How does a nanobody grip a site, made largely of loops, where charged side chains lie among aliphatic and aromatic ones? Covering the greasy groups releases water, but any charge buried along with them needs a partner. The target here is restriction endonuclease subunit S from Companilactobacillus, possibly just one domain of it.

Target sequence: MVPEIRFADFTGDWEQRKSGEIFSSTSKKGYPELPVLSVTQDHGVVKRENLNIDIKYDKTTLKNYKLVSNGDFIISLRSFQGGFELSRTRGIVSPAYTVFEFKNPREHNHEFWKNWFKTFKFIQSLKTITFGIRDGKSISFSEFKSLRNTFPADVKEQEQIGNLLEKIDSVINLQHEQLNKLESLKKYLLQKLFI

Starting nanobody: DVQLVESGGGVVQPGGSLRLSCVASGYSISYLIMGWYRQAPGKEREKVAHIEGASTTDYADSAKGRFTISRDESKNTVYLQMNSLRPEDTAAYYCRAFDEYTARQYWGQGTLVTVSS

Folding the sequences together gives this model.
Amino acid sequence: MVPEIRFADFTGDWEQRKSGEIFSSTSKKGYPELPVLSVTQDHGVVKRENLNIDIKYDKTTLKNYKLVSNGDFIISLRSFQGGFELSRTRGIVSPAYTVFEFKNPREHNHEFWKNWFKTFKFIQSLKTITFGIRDGKSISFSEFKSLRNTFPADVKEQEQIGNLLEKIDSVINLQHEQLNKLESLKKYLLQKLFI
Amino acid sequence: DVQLVESGGGVVQPGGSLRLSCVASGYSISYLIMGWYRQAPGKEREKVAHIEGASTTDYADSAKGRFTISRDESKNTVYLQMNSLRPEDTAAYYCRAFDEYTARQYWGQGTLVTVSS
């Protein structure tokens, strides 16, 4: 198995392995001072404080929340629609979330895997473990372990793919910001240049 | 969309008890932050309690020690057990669901609780 488009100097078939060979779940607790995180549809991993909900749990409750380190992945509470998100924020999440990390982080690139989880092929594979669905079912790590992933064995190839897509995402985000600024400017001018 | 229907309100004497129910439809309460709010005549709506996950709860000071929020996932229902009721607990009680994934909230239509001798 090889991709239709490939960076120069990479050869050989991509590997296929089950998630359980690549990732481990994590459930470290005892960090009640860290910010509480949530996984959202439109913005991925965010701090819960940014959602404007009226909830204040005490430290006794929060000590049972799971640690999320920079570079961990979190499975959203609506995971059959996707929502495997990379966190670049250190924080804690409720026990309802599944948190996982690479078994061998030197062999894998975070940005490659972030984008693999967004591929049509990966999202279609979620249907094999969410058949007979209750809407809103979260995928457990045990269920995720059985899914197959296809990836380049050479971490340098992963890095080149990840770096390219990260750069493209940065340009997309910059263009959205510029569009929003221009739309706001036009709205202002329509209000001020006309009677 | 999540729809919420409250029940269990009524008239009770001081010191009495009531159990409110909130039946949710359209989505599983397992993945929502569920709560109870109340609004007395002439006052702002205020938090009473929230529940997240199996047993992660938060209570307003006025409810601590007297009220217990709980849930039954098999019935998609959230409860508020209210004990040692006082006249100042008289209010319309509303069920709220907050969906962190969409950042949306949903409200029930309310159930009236009157505490009077």
């Amino acid at each position: 198995m090889v991709p239709e488009i490939r960076f120069a100097d990479f050869t050989g078939d991509w590997e296929q392995r089950k998630s359980g060979e690549i990732f481990s779940s994590t459930s470290k607790k005892g960090y009640p001072e860290l910010p509480v995180l949530s996984v959202t549809q439109d913005h991925g991993v965010v701090k819960r404080e940014n959602l404007n909900i009226d909830i204040k749990y005490d430290k006794t409750t929060l000590k049972n929340y799971k640690l999320v380190s920079n570079g961990d992945f979190i499975i959203s509470l609506r995971s059959f629609q996707g929502g495997f998100e990379l966190s670049r924020t250190r924080g804690i999440v409720s026990p309802a979330y599944t948190v996982f990390e690479f078994k061998n982080p030197r062999e894998h690139n975070h940005e490659f895997w972030k984008n693999w989880f967004k591929t049509f092929k990966f999202i279609q594979s979620l249907k094999t473990i969410t058949f007979g669905i209750r809407d809103g079912k979260s995928i457990s790590f045990s269920e995720f372990k059985s899914l197959r992933n296809t990836f380049p064995a050479d971490v340098k190839e992963q890095e080149q793919i990840g770096n390219l897509l990260e750069k493209i995402d940065s340009v997309i985000n910059l263009q959205h910001e510029q569009l929003n600024k221009l739309e706001s400017l036009k709205k202002y001018l329509l209000q001020k240049l006309f009677i | 969309d999540v729809q919420l229907v409250e029940s269990g309100g009524g008239v009770v004497q001081p010191g009495g008890s009531l159990r409110l129910s909130c039946v949710a439809s359209g989505y599983s309460i397992s993945y929502l932050i569920m709560g109870w709010y109340r609004q007395a005549p002439g006052k702002e709506r205020e938090k009473v309690a929230h529940i997240e996950g199996a047993s992660t709860t938060d209570y307003a000071d006025s409810a601590k020690g007297r009220f217990t929020i709980s849930r039954d996932e098999s019935k998609n229902t959230v409860y508020l057990q209210m004990n040692s009721l006082r006249p100042e607990d008289t209010a319309a009680y509303y069920c709220r669901a907050f969906d962190e994934y969409t950042a949306r909230q949903y409200w029930g239509q309310g159930t009236l609780v009157t505490v009077s001798s």

All structures and outcomes below are model predictions, not experimental results. Numbering runs sequentially along each chain, not by an antibody scheme. Each trial edits the reference, meaning the best design so far, and only an improvement replaces it.

Trial 1 is Y27E+D58S, and neither the variant nor the reference is predicted to be the better binder. In CDR1, Tyr27 hydrogen-bonds to the target's Arg78 and lies against it, Asp135 and Gly136; glutamate exchanges all this for a salt bridge to Arg78. In CDR2, Ser58 keeps the aspartate's hydrogen bond to the backbone of target Lys56 and its contact with Tyr57. The edits may each be neutral or may cancel.

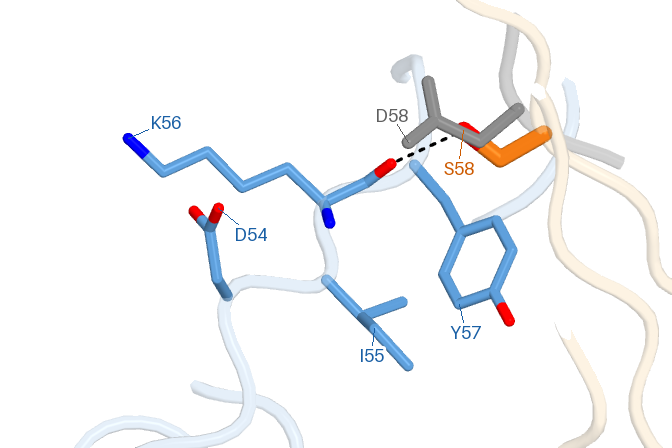
D58S, with the old side chain in gray, the new one in orange, and target residues Asp54, Ile55, Lys56 and Tyr57 in blue. These views use one predicted model apiece and draw its polar contacts as dashes; the text goes by what most predictions agree on, which may be fewer bonds.

Trial 2 is A103V, and its predicted effect is stronger binding. Ala103 in CDR3 only grazes the target's Leu51, whereas valine rests on both Leu51 and Thr40. The binder's Phe98 loses touch with Leu51, but the extra methyl groups seem to fill enough space to outweigh that. A103V enters the reference.

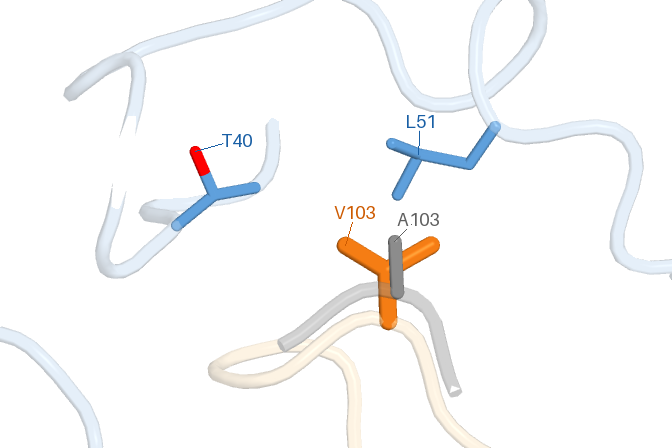
A103V with the target's Thr40 and Leu51.

Trial 3, S30A, is predicted to leave binding unchanged. Neither serine nor alanine at this CDR1 position holds a steady contact with the target, so removing the hydroxyl apparently costs little. Ser30 stays.

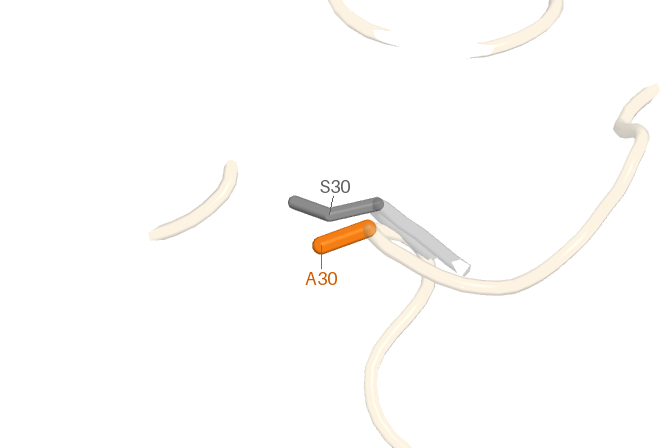
S30A, with no target residue near enough to draw.

Trial 4 puts Y101Q in place, and computed binding is about the same as for the reference. Tyr101 in CDR3 spreads across the target's Thr40, Gln41, Ser76 and Arg78. Glutamine packs only against Arg78 but adds a hydrogen bond to its backbone, and the main-chain bond to Gln41 survives. Polar contact may be compensating for lost ring surface. Tyr101 stays.

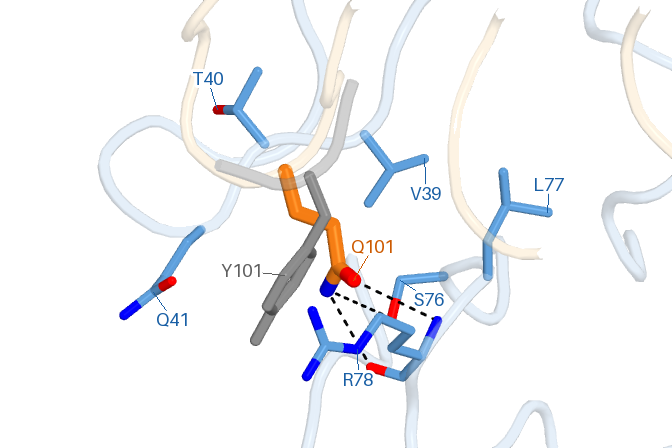
Y101Q among target residues including Thr40, Gln41, Ser76 and Arg78.

Trial 5, Y31S+E52Y, lowers predicted affinity. Tyr31 in CDR1 covers the target's Leu77, Lys137 and Ser138, of which serine reaches only Leu77. Glu52 in CDR2 forms a salt bridge with target Arg48 and hydrogen bonds to Tyr57 and Tyr65. Tyrosine replaces these with a neutral hydrogen bond to Arg48 and packing against Arg48 and Ser94. Lost surface and a lost charge pair are both plausible causes, and this trial cannot separate them.

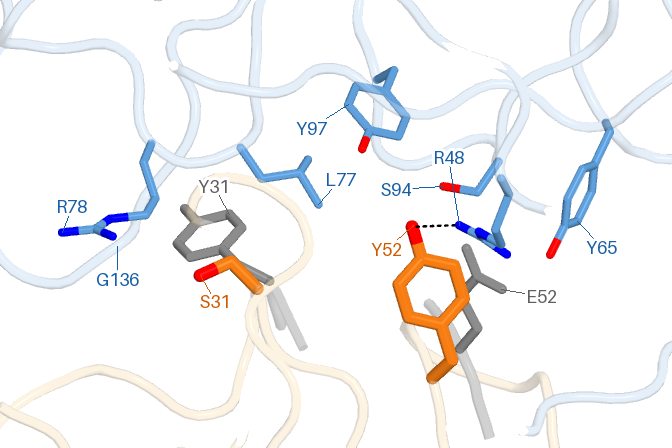
Y31S+E52Y with target residues including Arg48, Tyr65, Leu77 and Ser94.

Trial 6 is Y27I, and modelled affinity increases. In the current reference, Tyr27 leans on the target's Arg78 and hydrogen-bonds to it and to the Leu77 backbone. Isoleucine makes no lasting target contact, so local contacts do not explain the gain. The effect may be indirect, since the binder's Asp58 gains a hydrogen bond to target Thr61 and Phe98 returns to target Leu51. Y27I is carried forward alongside A103V.

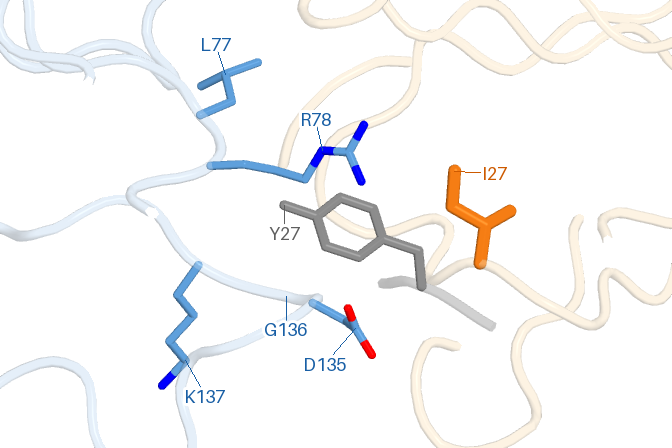
Y27I near the target's Leu77, Arg78, Asp135, Gly136 and Lys137.

Trial 7 is E52W+F98M, and the reference is predicted to be by far the better binder. Trp52 touches the target's Tyr57, Thr61, Tyr65 and Ser94 and still hydrogen-bonds to Tyr65, but the salt bridge to Arg48 is gone. In CDR3, Met98 keeps the phenylalanine's contacts with target Ile53 and Ile55 while losing Leu51. The binder's His50 also leaves target Ile55 and Tyr57. Broader contact at position 52 evidently does not offset the combined losses.

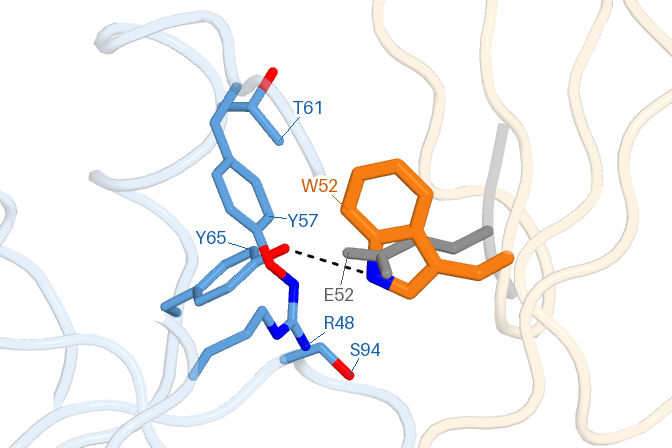
E52W with the target's Arg48, Tyr57, Thr61, Tyr65 and Ser94.

Trial 8 is D99E, whose expected effect is weaker binding. Both acids at this CDR3 position form a salt bridge with the target's Arg78. Elsewhere, binder residues Lys47, Thr57 and Asp58 lose hydrogen bonds to the target's stretch from Lys56 to Thr61, while a few other contacts appear. The longer side chain may shift how the nanobody sits, though the retained salt bridge offers no explanation.

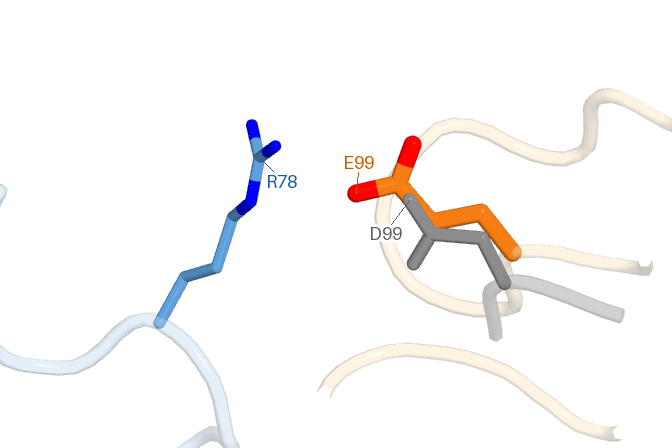
D99E with the target's Arg78.

Trial 9, E52K, is predicted to give much poorer binding. Lysine removes the salt bridge to the target's Arg48 and the hydrogen bond to Tyr65, and sets a positive charge beside the arginine. The binder's Lys47, Thr57 and Asp58 lose hydrogen bonds too. This lone edit suggests that position 52 needs its negative charge, which fits the tyrosine and tryptophan variants as well.

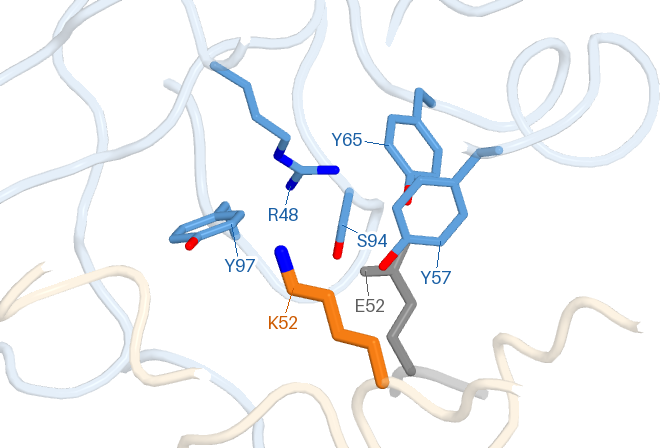
E52K with the target's Arg48, Tyr57, Tyr65, Ser94 and Tyr97.

Trial 10 puts S30N in place, and expected binding matches that of the reference. Ser30 by now hydrogen-bonds to the backbone of the target's Gly136. Asparagine keeps that bond and adds some packing there, while the binder's Val103 slips off target Thr40. Together with the alanine result, this suggests a tolerant position at the rim. Ser30 is kept.

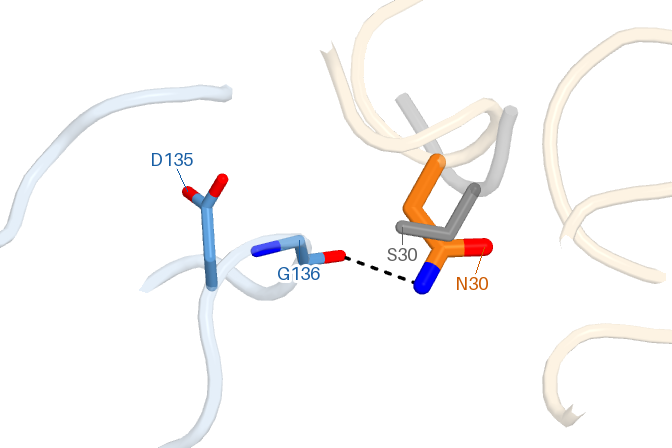
S30N with the target's Asp135 and Gly136.

Trial 11, V103Y, sharply lowers computed affinity. Valine contacts both Thr40 and Leu51 of the target, while tyrosine reaches only Leu51, and several binder contacts around target Lys56 to Asp58 rearrange. The space appears to have a preferred size: alanine underfills it and an aromatic ring is too large.

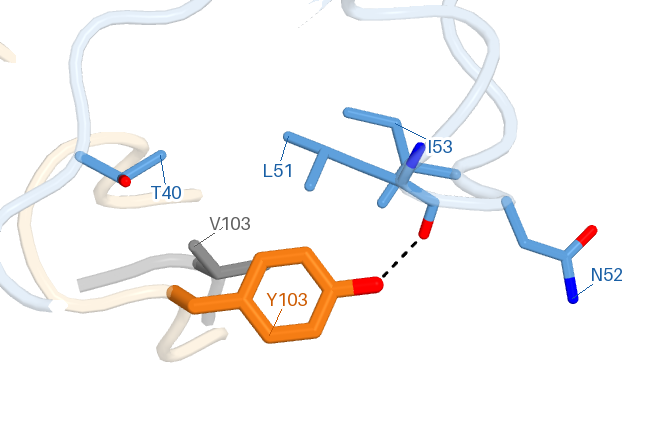
V103Y with the target's Thr40, Leu51, Asn52 and Ile53.

Trial 12 is T57I, and predicted affinity decreases. The binder's Thr57, in CDR2, hydrogen-bonds through its backbone to the target's Thr61, which isoleucine merely brushes. The binder's Lys47 and Asp58 also lose hydrogen bonds to the target backbone. Because the bond lost at position 57 belongs to the main chain, the side chain probably acts through the local conformation.

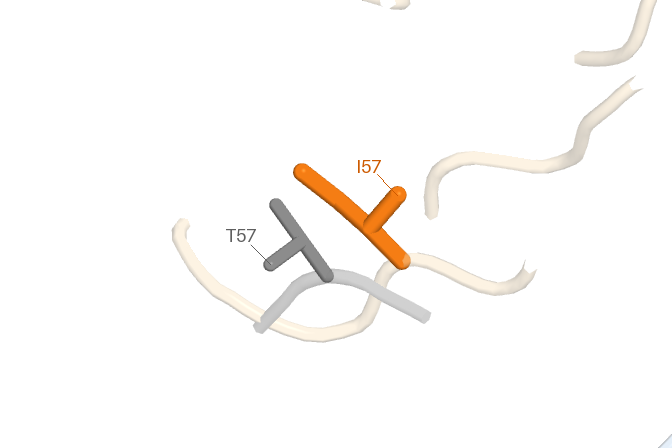
T57I, with no target residue close enough to be shown.

Trial 13 is H50M+F98W, and of the two designs the reference is modelled as the better binder. His50 in CDR2 lies against the target's Ile55 and Tyr57, and methionine keeps only Tyr57. Trp98 holds target Ile53 and Ile55 and gains a hydrogen bond to the Asp54 backbone, but gives up Leu51. Thinner coverage of this hydrophobic patch may be the cause, with neither edit singled out.

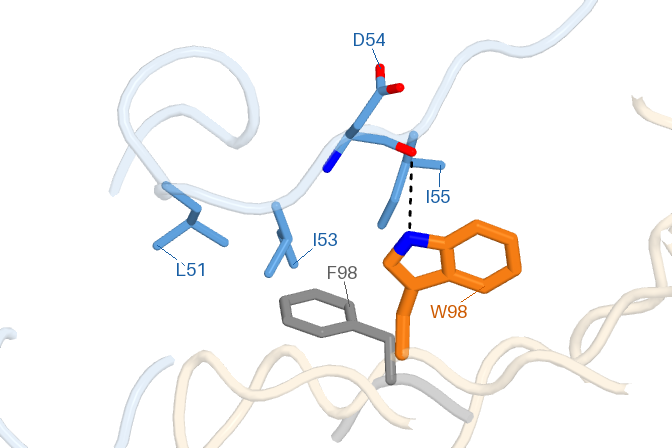
F98W with the target's Leu51, Ile53, Asp54 and Ile55.

Trial 14 is A54L+S55D, and the predicted effect is that binding gets stronger. Neither original CDR2 residue has a stable contact with the target. Leu54 reaches the target's Pro95 and Ala96, Asp55 remains out of contact, and the binder's Glu52 regains its hydrogen bond to target Tyr57. New nonpolar packing is the simplest explanation, although leucine is not tested alone. Both edits join the reference.

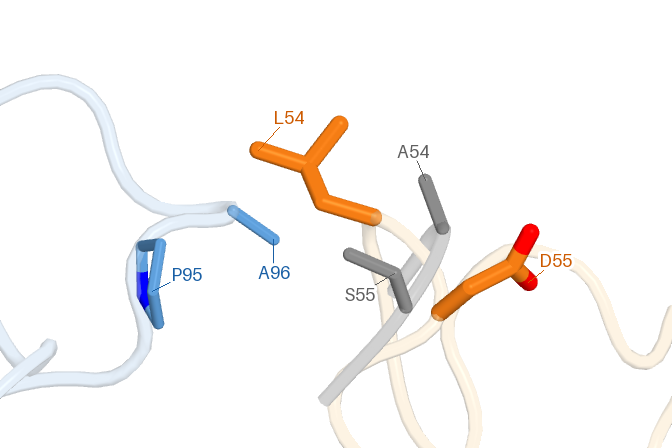
A54L+S55D with the target's Pro95 and Ala96.

Trial 15, T56A, is predicted to make binding far poorer. Thr56 in CDR2 sits lightly against the target's Thr61, Tyr65 and Pro95. Alanine loses these contacts, and the binder's Glu52 no longer packs against target Tyr65. Such faint contacts hardly account for so large a drop, so threonine may also support the shape of the loop.

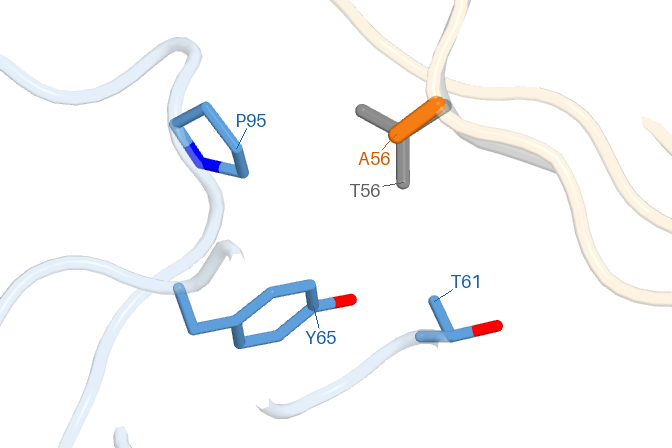
T56A with the target's Thr61, Tyr65 and Pro95.

The best design overall comes from trial 14 and carries Y27I+A54L+S55D+A103V. It is predicted to bind far better than the starting nanobody, with a confidently modelled interface.

Final nanobody: DVQLVESGGGVVQPGGSLRLSCVASGISISYLIMGWYRQAPGKEREKVAHIEGLDTTDYADSAKGRFTISRDESKNTVYLQMNSLRPEDTAAYYCRAFDEYTVRQYWGQGTLVTVSS

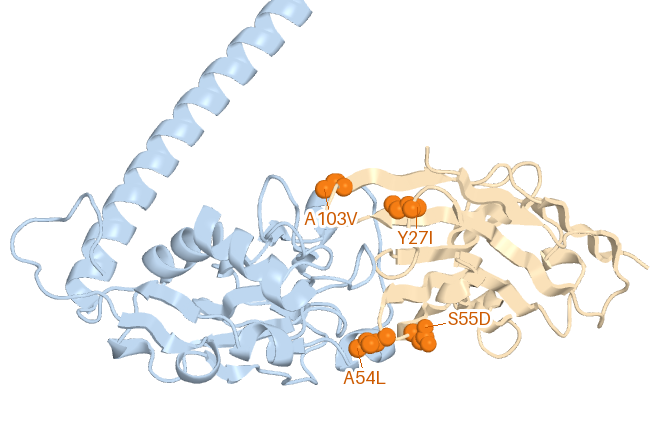
The final complex, with the target in pale blue, the binder in pale orange, and side chains that differ from the start as orange spheres.

For this target, the predictions favor acids facing the arginines. Binder Glu52 pairs with target Arg48 and hydrogen-bonds to Tyr57, Tyr65 and Ser94. Binder Glu100, never varied, also pairs with Arg48, and at position 99 aspartate is preferred over glutamate for Arg78.

Around these charges, they favor aliphatic side chains that fit: valine at binder position 103 against target Thr40 and Leu51, and leucine at 54, tested only with Asp55, against Pro95 and Ala96. Both threonines at binder positions 56 and 57 are worth keeping. So, on the evidence of paired edits only, are Phe98 and His50 over the patch formed by target Leu51, Ile53, Ile55 and Tyr57, and Tyr31 on target Leu77. Binder position 27 does better with isoleucine despite making no steady contact, position 30 accepts alanine or asparagine, and position 101 tolerates glutamine, which keeps the backbone bond to target Gln41.

The changes the predictions argue against most are a positive charge beside target Arg48, a large ring at binder position 103, and trimming binder Thr56. Aromatic replacements for binder Glu52 also look unfavorable, though each is seen only alongside another edit.